Mutating a minibinder against dTDP-fucosamine acetyltransferase

The target was dTDP-fucosamine acetyltransferase from Providencia.

Target sequence: MSVRASIESLPWESEFFHRSTAKLNFTGDNLETLLAYQINEYDIVQAKVAASETQLIDDLAGMGFSFVEGEIDFALTIGTENAYLKAGLTAEDRIVVAQVDDIPTLRQAAESVFSKSRFRAPWYRDGDSGQFYALWIEKSVLGTFDHTCLLIKDASGAILGFVSLRHLDAETARVGLLAKMPEAKGQGVGRKLMSAAFNWCVEHQKRQLNVATQISNVAALNLYSRSGAAIVSTAYWLYRGQHDSI

Starting binder: MSKTPEEIVREFVKLMGEEGKNPSQDENAFEELEEFMKQFPDLTEEQIEEALEIFKEVVRDFKALDDNEHVE

Predicted complex (target, then binder):
Amino acid sequence: MSVRASIESLPWESEFFHRSTAKLNFTGDNLETLLAYQINEYDIVQAKVAASETQLIDDLAGMGFSFVEGEIDFALTIGTENAYLKAGLTAEDRIVVAQVDDIPTLRQAAESVFSKSRFRAPWYRDGDSGQFYALWIEKSVLGTFDHTCLLIKDASGAILGFVSLRHLDAETARVGLLAKMPEAKGQGVGRKLMSAAFNWCVEHQKRQLNVATQISNVAALNLYSRSGAAIVSTAYWLYRGQHDSI
Amino acid sequence: MSKTPEEIVREFVKLMGEEGKNPSQDENAFEELEEFMKQFPDLTEEQIEEALEIFKEVVRDFKALDDNEHVE
């Protein structure tokens, strides 16, 4: 069976990760029969495939693509009927917009807290994903990757966690990064972060908040489900690239 | 109020988002930024060029994240 696709170079990722990277597109203009020499031009070729497309997944596996990670996308409807999130914040909790002075702290946390990532070995080096998420949160504070970064602080001023948010259109936003600080245990920080994101969405007249996570992140799956979000799609990430034997 | 090119671009991107616009998806974004900068009459040509280059990188950055998932 042949795969029909177009190949799109990813210059940003190629520069950041120092690995020539492309992605496959299975819809749109200029689809052609995918040939090995086209794929071999890159260190990494990525494919994100809807989980229902089992024939495409099998065909890509036959072309040397490997499973990397699964993605589950949720949508949370924004309204007045979210008792779970309304109860997520206490009077002691402070929701603040992250400031430039917070960047060193947030970068350090982001380097370590996202342990489940498609930017993993063997395709990426140890530390690559941490550096990527550190850059992501830094630029979200600056408003140049995501539009904003919210913090939850306790009464002492300690940062419990952070969530970055992006406007997608007039009625829709998405979560970029959402994480609790390593030292924040047993305080329902994920719920607090979703409550802050929900409130931000209400304040900005959003009707929908998109959130996604990896299929391997059961805690996030439970958080989003308990927050009232519905699953809207599932996909697999597949890569083909040269693997070091060690 | 003396704002740097970086601060001007950040304010513009924030205002775009509040209108439901995304730098990577607005065909007229550069023209809109040029119009926005007219409210800062003390900008030199060099500062205007710097703001446009910064915004070019912002557009590139936003596009790079269009397909990325978030994680906890």
């Amino acid at each position: 069976m042949s795969v029909r696709a177009s190949i799109e170079s990813l210059p940003w990722e190629s520069e950041f990760f120092h690995r020539s990277t492309a992605k496959l597109n299975f819809t749109g203009d200029n689809l052609e029969t995918l040939l090995a020499y086209q794929i071999n031009e890159y260190d990494i070729v990525q494919a994100k495939v809807a989980a229902s497309e089992t024939q495409l997944i099998d065909d890509l596996a036959g072309m040397g693509f490997s499973f990397v990670e699964g993605e589950i996308d949720f949508a949370l409807t924004i309204g007045t009927e979210n008792a779970y999130l309304k109860a997520g914040l206490t009077a002691e909790d402070r929701i603040v917009v992250a400031q430039v002075d917070d960047i060193p702290t947030l970068r350090q946390a982001a380097e370590s807290v996202f342990s489940k990532s498609r930017f993993r070995a063997p395709w990426y080096r140890d530390g690559d994903s941490g550096q990527f998420y550190a850059l992501w949160i830094e630029k979200s504070v600056l408003g140049t990757f995501d539009h904003t970064c919210l913090l939850i602080k306790d009464a002492s001023g300690a940062i419990l966690g952070f969530v970055s948010l992006r406007h997608l259109d007039a009625e829709t936003a998405r979560v970029g990064l959402l994480a609790k600080m390593p030292e924040a245990k047993g305080q329902g920080v994920g719920r607090k972060l979703m409550s802050a994101a929900f409130n931000w969405c209400v304040e900005h007249q959003k009707r929908q908040l998109n959130v996604a996570t990896q299929i391997s992140n059961v805690a996030a799956l439970n958080l989003y489900s308990r927050s009232g979000a519905a699953i809207v799609s599932t996909a697999y990430w597949l890569y083909r690239g040269q693997h070091d034997s060690i | 109020m003396s704002k740097t090119p970086e601060e001007i671009v950040r304010e513009f991107v924030k205002l775009m988002g509040e209108e439901g616009k995304n730098p990577s998806q607005d065909e007229n974004a550069f023209e809109e930024l040029e119009e926005f900068m007219k409210q800062f009459p003390d900008l030199t040509e060099e500062q205007i060029e710097e703001a446009l280059e910064i915004f070019k990188e912002v557009v590139r950055d936003f596009k790079a994240l269009d397909d990325n998932e978030h994680v906890e």

Every structure and binding outcome here was computed, and none was measured.

Round one tried Gly20Phe + Glu69Ser on the binder. Gly20, in a loop, grazed target Leu168, Asp169 and Ala170, while Glu69, in helix 3, grazed target Trp136, Ala212 and Trp237. Predicted affinity rose, and this became the parent, the design on which further mutations were made. In a shifted pose, Phe20 lay against target His167, Asp169 and Ala170, and Ser69 met target Trp136 and Phe145 and hydrogen-bonded to Arg174. Serine may fit beside those rings better than a charged glutamate, though this round could not separate the mutations.

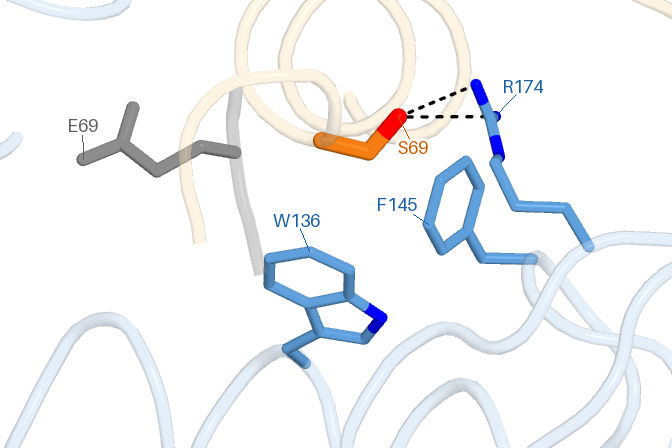
Glu69Ser, with the old side chain gray, the new one orange, and target Trp136, Phe145 and Arg174 blue. These views use one predicted model apiece and draw its polar contacts as dashes; only those that persist from model to model count as bonds in the text.

Round two brought Asp66Tyr + Val71Asn + Glu72Gln. Asp66, in helix 3, touched target Phe145 and formed a salt bridge with Arg166, while the two tail residues only skimmed the surface. The predicted effect was positive, and all three were carried forward. Tyr66 kept the Phe145 contact without the salt bridge, and the backbones of Asn71 and Gln72 hydrogen-bonded to target Lys48 and Glu71, respectively. Those bonds, or shedding two negative charges, may have helped.

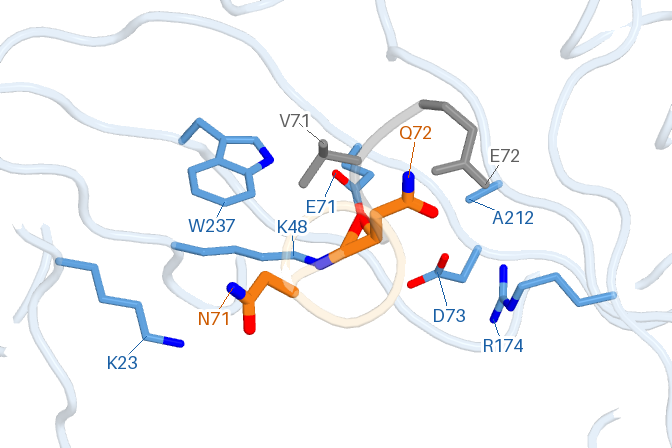
Val71Asn + Glu72Gln, with target residues including Lys48, Glu71 and Arg174.

Round three was the reversal Phe20Gly, removing the ring that lay against target His167, Asp169 and Ala170. Predicted affinity increased, making this the parent. Gly20 only brushed the target, but in binder helix 1, Arg10 gained a hydrogen bond to the backbone of target Val141, and the Val13 backbone gained one to target His147. A flexible glycine probably let that helix settle, which also suggests that Ser69 drove the first gain.

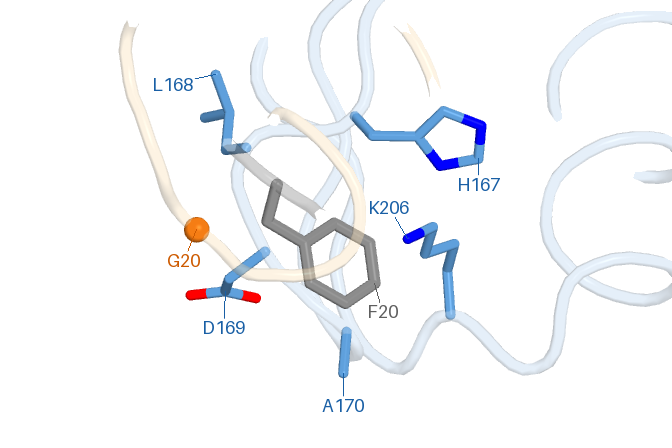
Phe20Gly beside target His167, Leu168, Asp169 and Ala170.

Round four tested Leu65Gln + Gln72Ala. Leu65, in helix 3, nestled among target Phe132, Trp136, Lys139 and Phe145, while Gln72 no longer had a stable partner. Predicted affinity fell, so the parent stayed. The binder moved, and Ala72 reached target Val113, Phe114 and Ala179, but Gln65 lost Phe132 and Lys139. A polar amide likely suits this aromatic patch less well than leucine does.

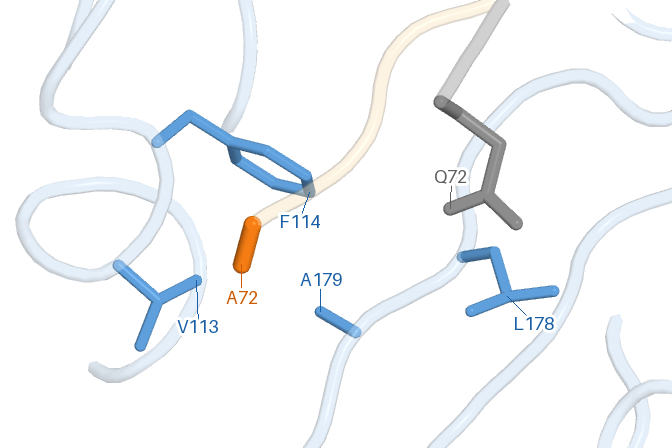
Gln72Ala with target Val113, Phe114, Leu178 and Ala179.

Round five made one mutation, Ser69Ile, where the end of helix 3 rested on target Trp136. The predicted effect was strongly negative. Isoleucine still touched that tryptophan, but binder Leu65 lost its hold on target Trp136 and Lys139. The bulkier, branched side chain may have crowded the leucine one helical turn away.

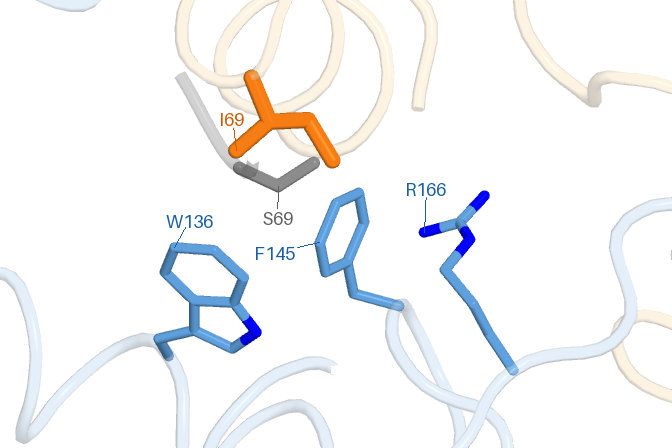
Ser69Ile near target Trp136, Phe145 and Arg166.

Round six combined Arg10Trp + Glu18Arg + Phe62Met. In helix 1, Arg10 hydrogen-bonded to the backbone of target Val141 and Leu142, and Glu18 touched target His167 and shared a backbone bond with Ala170. Phe62, in helix 3, leaned on target Phe145. Predicted affinity decreased sharply. The pose changed, and although all three replacements still touched the target, those hydrogen bonds vanished. Tryptophan cannot match arginine's array of hydrogen-bond donors, which is one plausible cause among the three changes.

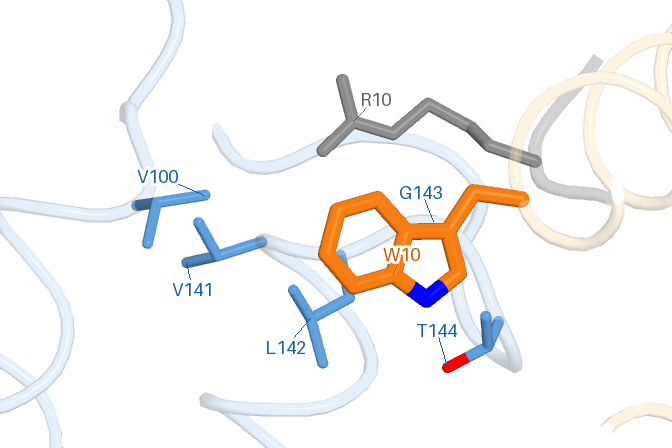
Arg10Trp beside the target stretch from Val141 to Thr144.

Round seven paired Glu18Ile + Lys63Ala. Glu18 had its contacts with target His167 and Ala170, and Lys63, in helix 3, scarcely reached target Glu8. Predicted affinity was essentially unchanged, and the parent was kept. Ile18 preserved both the packing and the backbone bond, while Ala63 had no lasting contact. Neither original charge seemed essential.

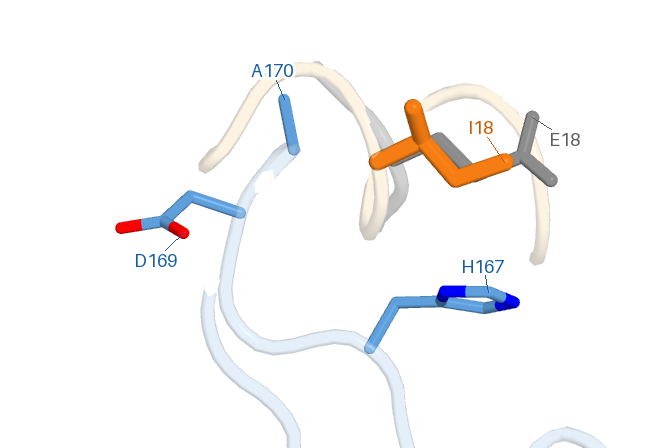
Glu18Ile with target His167, Asp169 and Ala170.

In round eight, Tyr66Ser replaced a ring that by now only grazed target Phe145 and Arg166. Predicted affinity fell steeply. Serine grazed the same pair, so the local contacts did not explain the drop. Farther away, binder Arg10 lost target Val141 and Gly143, hinting that tyrosine's bulk helped hold the binder in position.

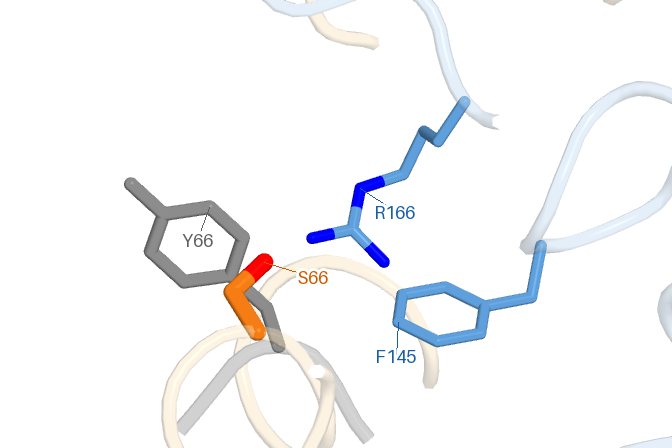
Tyr66Ser next to target Phe145 and Arg166.

Round nine introduced Gly17Ile in helix 1, where glycine made glancing contact with target His147 and His167 through Asp169. Here the predicted effect was negative. Ile17 pressed against target Phe145 and His167, but the binder shifted and lost the hydrogen bonds gained in round three. The helix probably sat too close to the target to take a large side chain without moving.

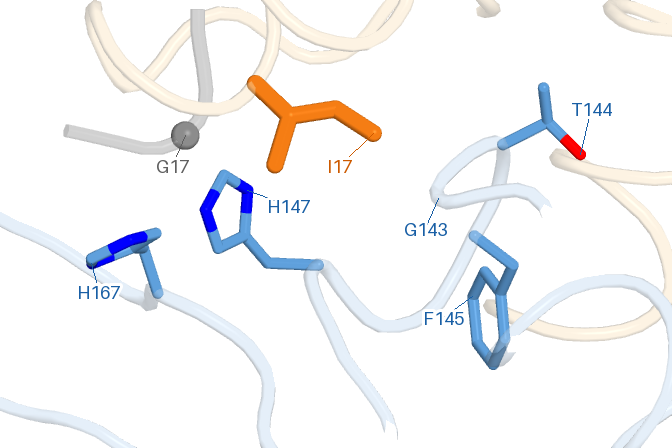
Gly17Ile among target residues including Phe145, His147 and His167.

Round ten tried Lys14Glu + Glu18Tyr + Gln72Asn. Along helix 1, Lys14 rested on target His147 and Glu18 on target His167, while Gln72 had no regular contact. The predicted effect was about neutral, and the parent stood. Glu14 kept His147 and hydrogen-bonded to His167, Tyr18 retained the backbone bond to target Ala170, and Asn72 stayed unengaged. Binder Val13 lost its hydrogen bond, so gains and losses may have cancelled.

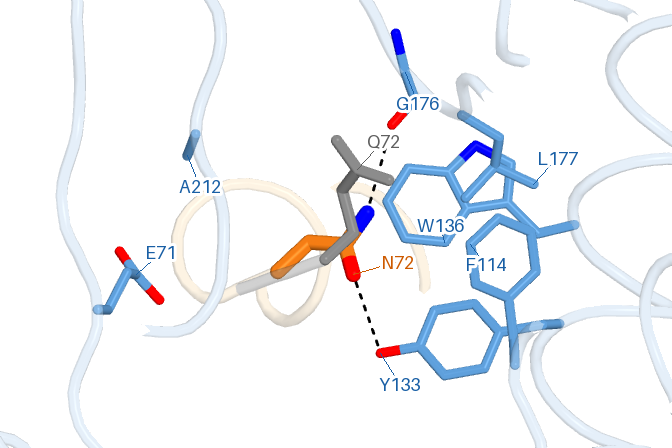
Gln72Asn with target residues including Glu71, Trp136 and Ala212.

Round eleven changed helix 3 with Phe62Tyr + Leu65Val. Both old residues touched target Phe145, and the leucine also reached Phe132, Trp136 and Lys139. There was a large decrease in predicted affinity. Tyr62 lay against target Arg166 instead, and Val65 kept only Trp136 and Phe145. Valine was probably too short to span the patch, and the added hydroxyl may have redirected the ring, but their shares could not be separated.

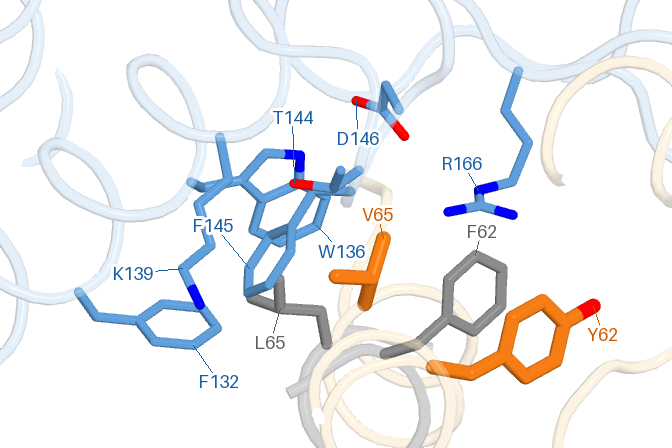
Phe62Tyr + Leu65Val with target Phe132, Trp136, Lys139, Phe145 and Arg166.

Round twelve was Arg60Lys + Asn71Val. Arg60, in helix 3, lay on target Trp12 and formed a salt bridge with Glu15, whereas Asn71 had no settled partner in this parent. Predicted affinity fell a long way. In an altered pose, Val71 found target Leu178 and Tyr224, but Lys60 lost the salt bridge and hardly reached Trp12. Charge alone may not replace arginine's flat guanidinium group, though the tail could also have pulled the binder out of place.

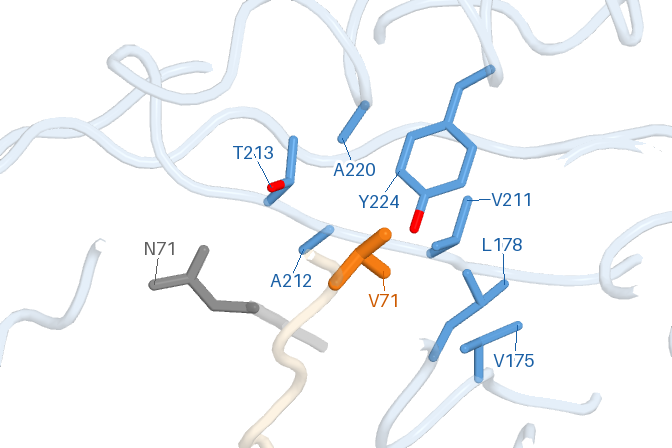
Asn71Val with target residues including Leu178, Thr213 and Tyr224.

Round thirteen combined Asp61Tyr + Asp67Glu + Asn71Phe. In helix 3, Asp61 hydrogen-bonded to target Trp12 and paired with the charge of Lys139, and Asp67 brushed target Lys23. Asn71 was unattached. The effect on predicted affinity was large and negative. Tyr61 packed broadly but made neither polar interaction, Glu67 found no partner, and Phe71 met target Trp136 and Gln214. The extra packing apparently could not make up for the aspartate's bonds, or for binder Asn68 losing target Phe119 and Phe132.

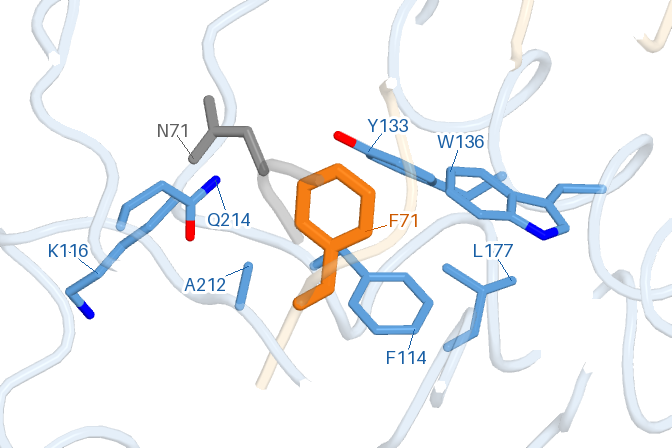
Asn71Phe with target residues including Trp136 and Gln214.

Round fourteen tested Gly20Gln + Asp61Glu. Gly20 skimmed target Leu168 and Asp169, and Asp61 linked target Trp12 and Lys139. Predicted affinity decreased greatly. Glu61 kept the salt bridge but lost the hydrogen bond to Trp12, perhaps because it was one carbon too long. Gln20 touched the same residues as phenylalanine had, and the helix 1 bonds from round three disappeared, so either mutation could have been responsible.

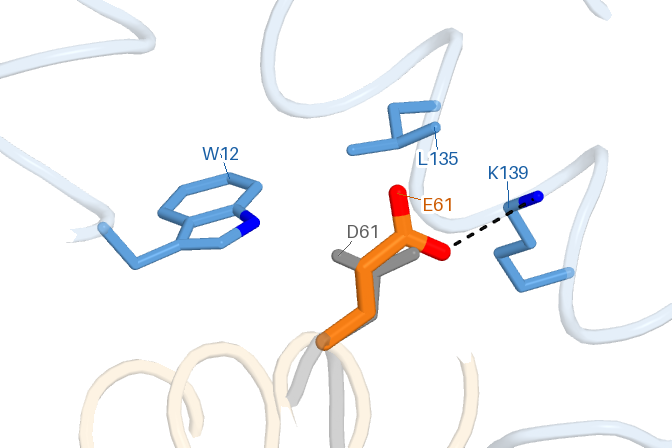
Asp61Glu beside target Trp12, Leu135 and Lys139.

Round fifteen made Leu65Glu + Ser69Arg + Gln72Phe. Leu65 occupied the target's aromatic patch, Ser69 touched its Trp136, and Gln72 was loose. Predicted affinity fell far below the parent's. The binder repositioned, with Glu65 leaving the patch for a salt bridge to target Arg166, Arg69 holding nothing steadily, and Phe72 just grazing target Leu178 and Ala212. Placing charges against this largely nonpolar surface was likely too costly.

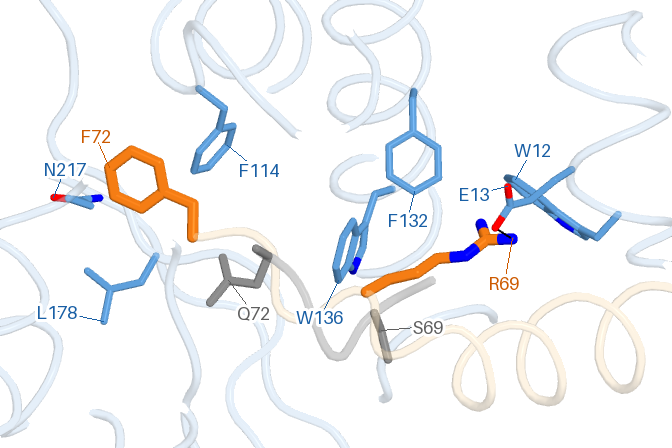
Ser69Arg + Gln72Phe with target residues including Phe132, Trp136 and Leu178.

The best design overall was the parent from round three, carrying Asp66Tyr + Glu69Ser + Val71Asn + Glu72Gln, with Gly20 restored. Its predicted affinity was far above that of the start, and its interface was modelled with confidence.

Final binder: MSKTPEEIVREFVKLMGEEGKNPSQDENAFEELEEFMKQFPDLTEEQIEEALEIFKEVVRDFKALYDNSHNQ

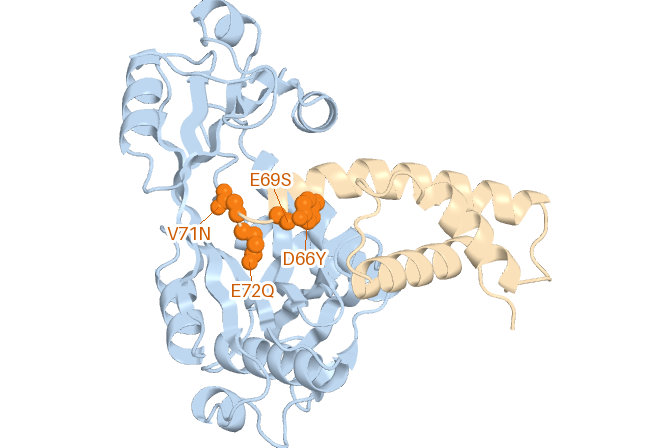
The whole final complex, with the target pale blue, the binder pale orange, and side chains that differ from the start as orange spheres.

So what did this target want? On binder helix 3, the predictions favored a hydrophobic leucine at 65 against target Phe132, Trp136 and Phe145, supported by phenylalanine at 62 and a small serine at 69. They favored arginine at 60 and a short aspartate at 61, both meeting target Trp12 while pairing with Glu15 and Lys139, respectively. Binder Asn68, never varied, added hydrogen bonds to target Glu13 and Arg118, and tyrosine at 66 mattered despite its faint contacts. Around helix 1, they favored arginine at 10 to bond with the target backbone, and glycine at 17 and 20, while 14, 18 and, on helix 3, 63 seemed tolerant.

The clearest things to avoid, in the predictions, were bulk at binder positions 17, 20 and 69 and shrinking Tyr66, since each was tested alone. Polar or shorter residues at 65 and replacements at 10, 60, 61 and 62 also fared poorly, though only combinations were tried. New contacts at the tail never compensated for disturbing these anchors.